Notes on a nanobody against a Cupriavidus siderophore ferric iron reductase

The starting design is a 122-residue nanobody modelled against a siderophore ferric iron reductase of the AHA_1954 family, or possibly one domain of it. All structures and outcomes here are computed predictions, plausible but unverified by experiment. Numbering is sequential along each chain, with no antibody scheme.

Target sequence: MLANPPDRLDMLLATAARVVPGLDGTIGDGRAWSLARVEDIVPMVRHLGALHPKAGAHYWALRAWGLHIWQPIYVGVIGTHLCRFAADLSALSQRVEAGCISGFRLVPHAPAHDSEEGSLARTARQLSEGWTRLFTEWRDVGPLPLKAAQRLLADCVLDALLAVQRHRSDWDESRMHAAGRYWLDALDLAGESGFLTYHDQAGAARMALDRKGCCLHYRRSDGEMCVTCPRQKLPERLARLAARDGP

Starting binder: QVQLQESGGGLVQAGGSLRLSCAVSGSISSIDLIGWYRQAPGKQREFVASIHKAGFIDYRDSVKGRFTISRDNAKNTVYLQMNSLKPEDTAVYYCNAKVFTDGLPPRVEDYWGQGTQVTVSS

The binder's CDR2 lies against target His47 and Leu51 on a helix, while its framework Tyr37 and Phe47 meet target Glu97 on a strand. CDR1 touches target Cys100. CDR3 reaches across target Arg63, Leu67, Trp70 and the helix carrying Asp159, with binder Asp102 forming salt bridges to target Arg63 and Arg220. Each variant is compared with the working design, the best so far.

The first edit is phenylalanine 100 to leucine in CDR3, and with it the binder likely ranks below the working design. Phe100 rests against target Leu67 and Cys100, and its backbone hydrogen-bonds to Arg63. Leucine only grazes these residues, and binder Asp102 loses its salt bridge to Arg63. The smaller side chain probably braces the loop less well than the ring.

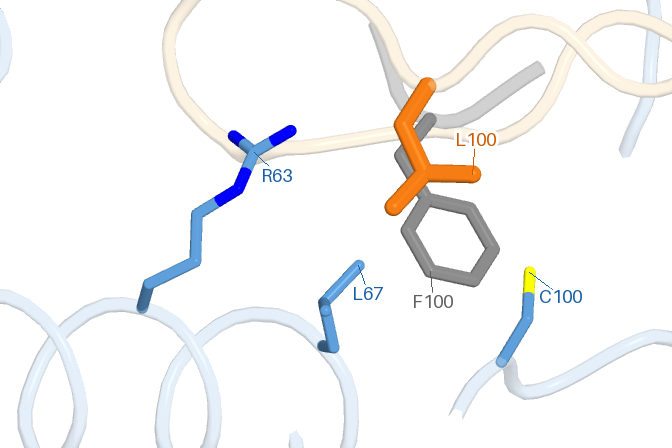
Phenylalanine 100 to leucine near target Arg63, Leu67 and Cys100, with the old side chain gray, the new one orange and target residues blue. The close-ups each come from a single predicted structure, whose polar contacts are dashed; the description keeps to bonds found in a majority of the models.

Introduced into CDR2, aspartate 58 to leucine is a predicted setback for binding. Asp58 sits against target Ala98 and hydrogen-bonds to its backbone. Leucine's side chain cannot make that bond, a possible cause, though the variant has no reliable placement on the target to inspect.

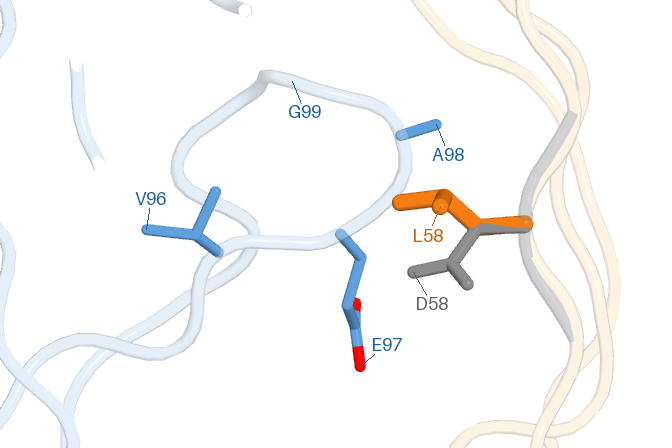
Aspartate 58 to leucine, laid onto the earlier pose, beside target Val96 to Gly99.

On changing glycine 103 to tyrosine in CDR3, modelled binding suffers badly. Gly103 just brushes target Arg63, and the variant's position is uncertain. The loop may need glycine's backbone freedom, or may lack room for a ring.

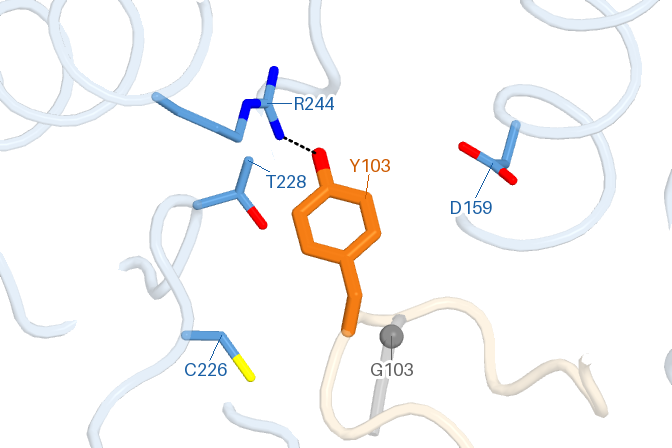
Glycine 103 to tyrosine with target Asp159, Cys226, Thr228 and Arg244.

For predicted binding, arginine 107 to tryptophan in CDR3 is very harmful. Arg107 lies along target Val20, Trp70 and Tyr74 and forms a salt bridge with Asp159. No dependable arrangement emerges with tryptophan, whose broad, rigid ring may not fit where a slender, flexible chain does.

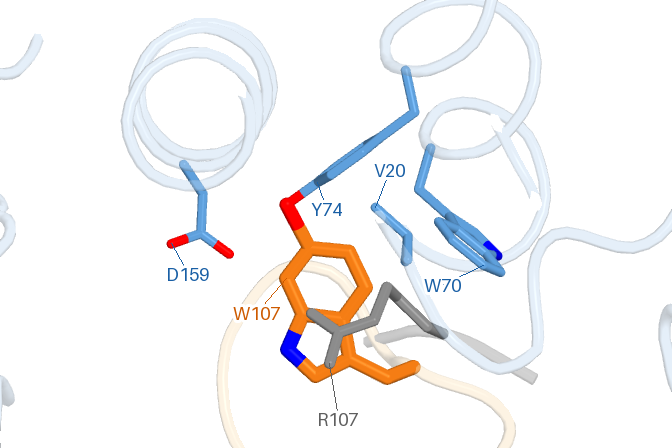
Arginine 107 to tryptophan with target Val20, Trp70, Tyr74 and Asp159.

With leucine 33 to arginine in CDR1, the binder likely ranks far below the working design. Leu33 makes a nonpolar contact with target Cys100. A long, charged side chain is plausibly a poor match for that spot, but the variant's docking is too doubtful to show it.

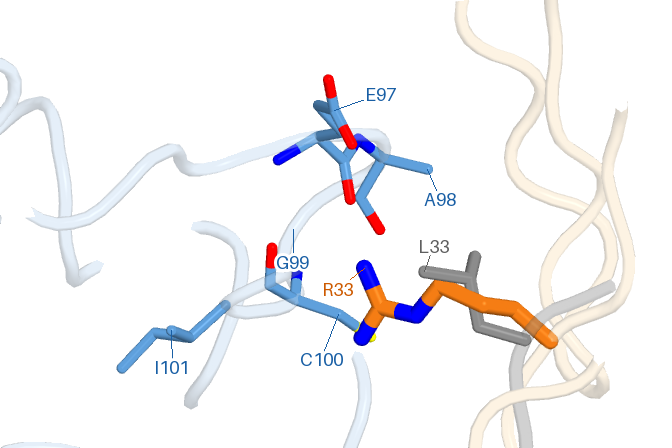
Leucine 33 to arginine, laid onto the earlier pose, beside target Glu97 to Ile101.

Aspartate 58 to asparagine is a large setback for computed binding, and again the binder finds no clear seat. Asparagine is close to aspartate in size and can still hydrogen-bond, yet it cannot stand in beside target Ala98. Together with the leucine result, this suggests that the carboxylate itself matters.

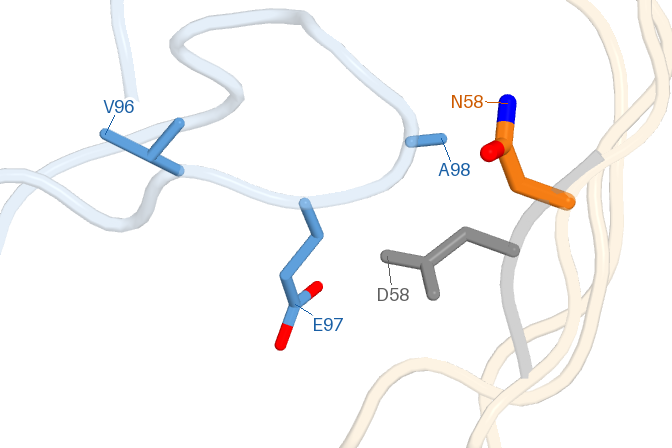
Aspartate 58 to asparagine with target Val96, Glu97 and Ala98.

On combining histidine 52 to phenylalanine, phenylalanine 56 to valine and lysine 98 to serine, predicted binding suffers severely. In the working design, His52 touches target His47 and Leu51, Phe56 touches His47, and Lys98 in CDR3 touches Ser102. The edits put a fully nonpolar ring at 52 and shorten the other side chains. The modelled complex is unreliable, and no one edit can be blamed.

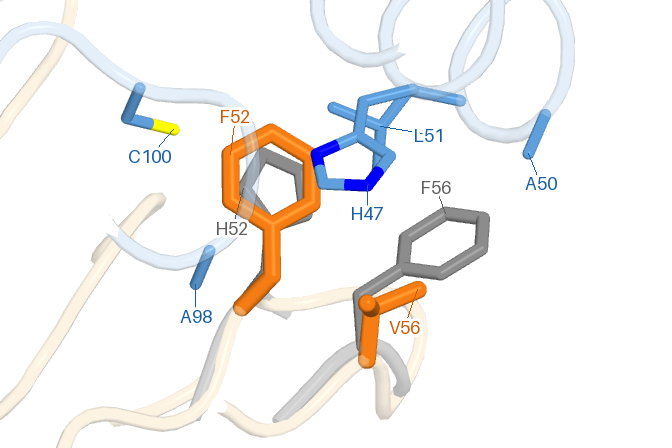
Histidine 52 to phenylalanine and phenylalanine 56 to valine, laid onto the earlier pose, with target His47, Ala50, Leu51, Ala98 and Cys100.

Taken together, leucine 33 to phenylalanine, serine 50 to alanine and phenylalanine 56 to tyrosine are expected to harm binding. They enlarge the residue facing target Cys100, remove a hydroxyl at the fringe of Glu97 and Ala98, and add one to the ring beside His47. With the variant's placement unresolved, these effects cannot be separated.

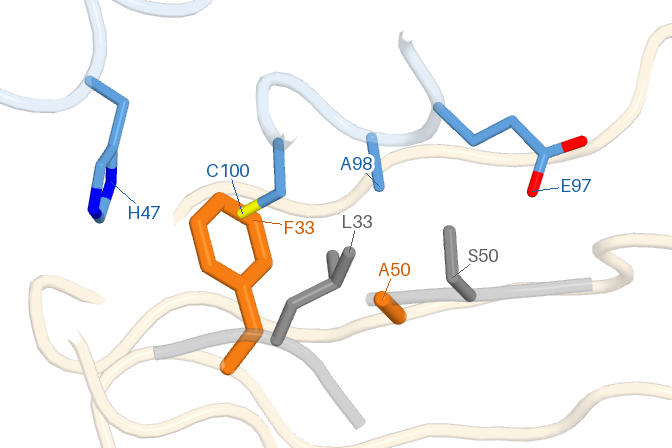
Leucine 33 to phenylalanine and serine 50 to alanine with target His47, Glu97, Ala98 and Cys100.

With histidine 52 to serine in CDR2, the binder likely ranks far above the working design. His52 leans on target His47 and Leu51. Serine gives up Leu51, but hydrogen-bonds to His47 and touches Ala98, while binder Phe56 gains contact with target Arg46 and Ala98. A small polar residue seems to let the loop settle closer, outweighing CDR3 contacts lost at target Tyr74 and Cys226. Ser52 enters the working design.

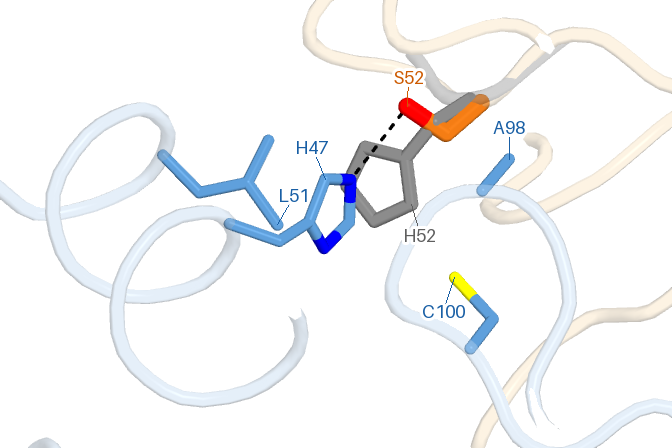
Histidine 52 to serine with target His47, Leu51, Ala98 and Cys100.

Introduced together, aspartate 32 to asparagine, arginine 107 to valine and aspartate 110 to histidine are about neutral for predicted binding. Residue 32 skims target Cys100 before and after. Valine loses the arginine's contacts with target Val20 and Trp70 and makes no lasting ones, while His110 replaces a like-charge approach to target Asp24 with a hydrogen bond. Gains and losses may cancel, or each may be minor. None of these edits is carried forward.

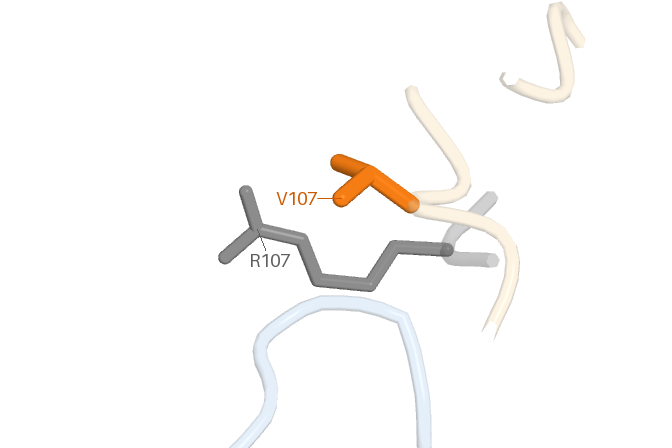
Arginine 107 to valine, with the old binder laid onto the new pose and no target residue close enough to draw.

On changing proline 105 to arginine in CDR3, computed binding suffers. Pro105 now nestles among target Trp70, Tyr74, Cys156 and Asp159. Arginine keeps the aromatic contacts and forms a salt bridge with Asp159, but loses Cys156 and comes near the positive Arg166. Repulsion and bulk may cost more than the salt bridge returns.

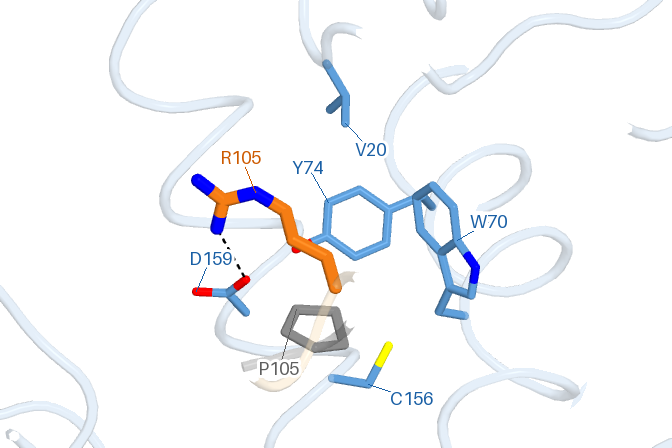
Proline 105 to arginine with target Val20, Trp70, Tyr74, Cys156 and Asp159.

For modelled binding, serine 52 to arginine is very harmful. Arginine still touches target His47 but trades serine's hydrogen bond there for one to the Ala98 backbone. Binder Phe56 loses target Ala98, and binder Asp58 loses Glu97. As with histidine, a large residue here appears to hold CDR2 away from the strand.

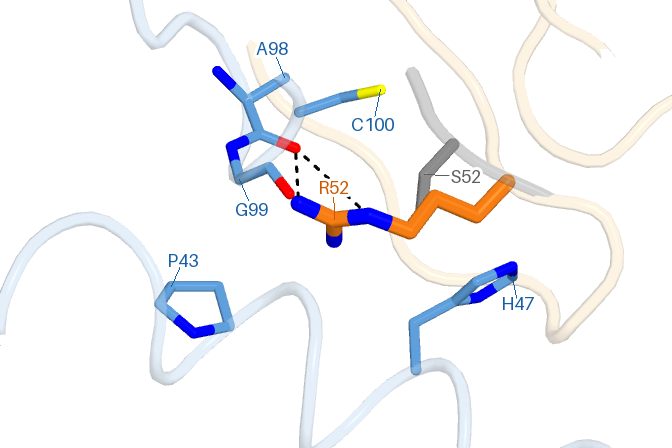
Serine 52 to arginine with target Pro43, His47, Ala98, Gly99 and Cys100.

With leucine 33 to isoleucine, the binder likely ranks far below the working design. Leucine meets target Cys100 and Ser102, whereas isoleucine meets Ala98 and Cys100. That modest shift does not explain so large a drop. Branching next to the backbone may distort the fit, which would make shape as important here as hydrophobicity.

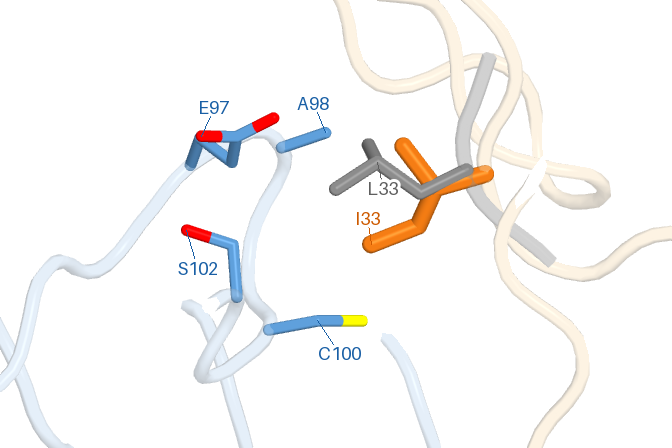
Leucine 33 to isoleucine with target Glu97, Ala98, Cys100 and Ser102.

Introduced into CDR3, proline 105 to alanine is a predicted improvement for binding. Alanine keeps target Trp70 and Tyr74 while releasing Cys156 and Asp159, and neighbouring binder Leu104 picks up Asp159. Binder Thr101 loses its backbone hydrogen bond to target Arg63. A small residue without proline's backbone constraint may let the loop seat more comfortably. Ala105 is kept.

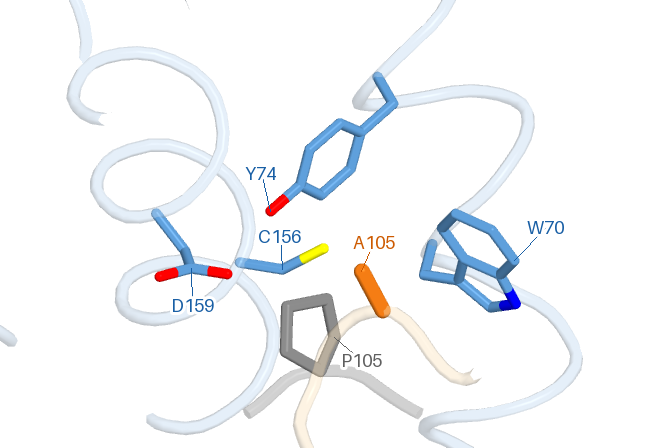
Proline 105 to alanine with target Trp70, Tyr74, Cys156 and Asp159.

On changing arginine 107 to valine alone, predicted binding is essentially unaffected. Arg107 now lies along target Val20, Pro21 and Gly22, hydrogen-bonding to the Pro21 backbone. Valine retains only the contacts with Pro21 and Gly22. Arginine's charge and reach thus seem dispensable, which points to shape as the trouble with tryptophan. The working design is unchanged.

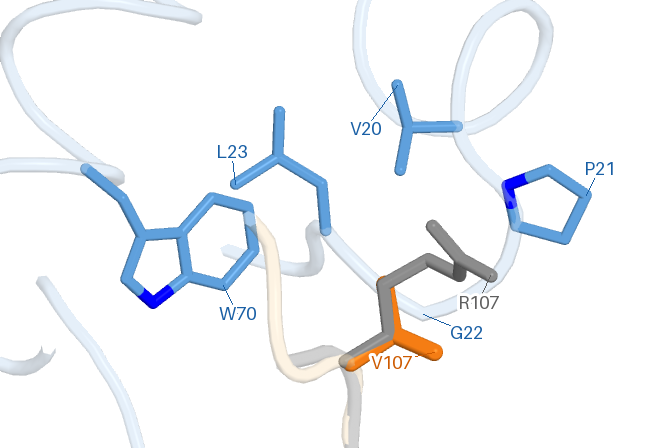
Arginine 107 to valine with target Val20 to Leu23 and Trp70.

As a set, alanine 54 to valine, threonine 101 to glycine and arginine 107 to valine are expected to benefit binding. In CDR2, Ala54 touches only target Leu51, while valine also reaches His47 and Ala50, covering more of the helix. Residue 101 stays at the edge of target Arg63, and Val107 moves from the arginine's site along Val20 to Gly22 to rest on Gly22 and Trp70. Since Val107 alone is neutral, the gain may come from fuller packing at 54, flexibility at 101 or the combination. All three edits are carried forward.

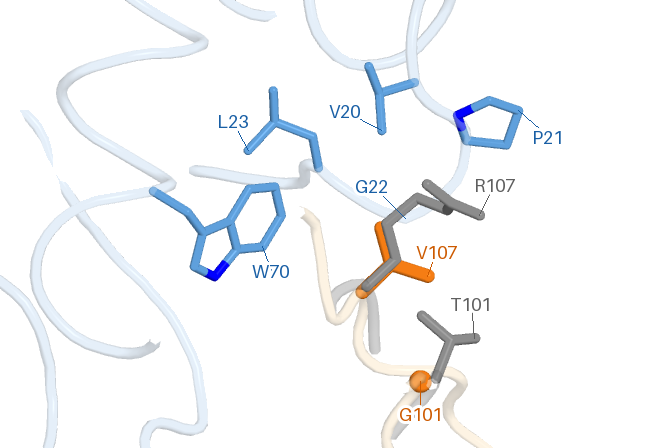
Arginine 107 to valine and threonine 101 to glycine with target Val20 to Leu23 and Trp70.

With serine 50 to tyrosine, phenylalanine 100 to aspartate and glycine 103 to alanine, the binder likely ranks far below the working design. Tyr50 exchanges serine's hydrogen bond to target Glu97 for contact with Ser102. Asp100 leaves target Cys100 for salt bridges with Arg63 and Arg220, and Ala103 touches Cys215 in place of glycine's backbone bond to Arg63. The binder shifts, separating its Tyr37 from target Glu97, its Val54 from His47 and its Asp102 from Arg220. The new salt bridges apparently cannot compensate, though no single edit is isolated.

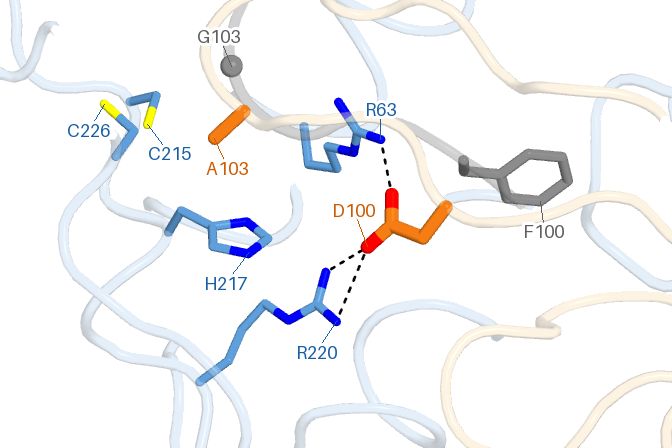
Phenylalanine 100 to aspartate and glycine 103 to alanine, with the old binder laid onto the new pose, near target Arg63, Cys215, His217, Arg220 and Cys226.

The best design overall carries Ser52, Val54, Gly101, Ala105 and Val107. It is predicted to bind far better than the start, and its interface is modelled with confidence.

Final binder: QVQLQESGGGLVQAGGSLRLSCAVSGSISSIDLIGWYRQAPGKQREFVASISKVGFIDYRDSVKGRFTISRDNAKNTVYLQMNSLKPEDTAVYYCNAKVFGDGLAPVVEDYWGQGTQVTVSS

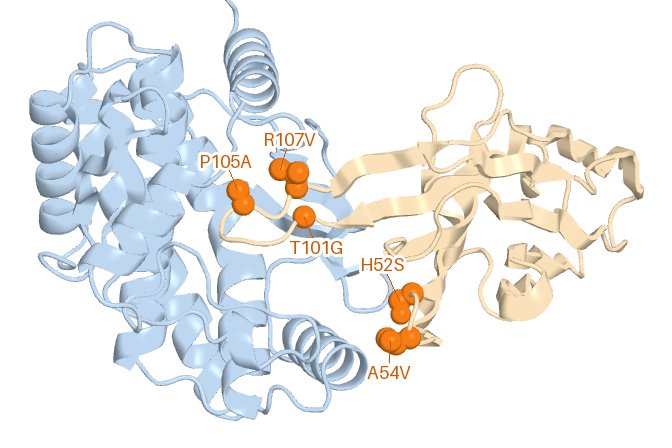
The final complex, with the target pale blue, the binder pale orange and side chains that differ from the start as orange spheres.

Against the target helix bearing His47 and Leu51, the predictions favor a small hydrogen-bonding serine at binder position 52, with nonpolar cover from Val54 and Phe56, although those two are never tested singly. Along the target stretch from Glu97 to Cys100, they favor Asp58 at the Ala98 backbone and both Leu33 and Phe100 against Cys100. Binder Tyr37 and Ser50 supply hydrogen bonds to Glu97.

In CDR3, the favored design pairs Asp102 with target Arg63 and Arg220, keeps glycine at 103 and sets a small alanine at 105 against Trp70 and Tyr74. Its Leu104 and Pro106 lie against the helices carrying Asp159 and Leu67. Position 107 accepts arginine or valine.

The predictions argue against large side chains at 52, 103 and 105, tryptophan at 107, and even conservative replacements at 33, 58 and 100. On this target they favor a close fit over bulky residues, even those that bring a new salt bridge or hydrogen bond.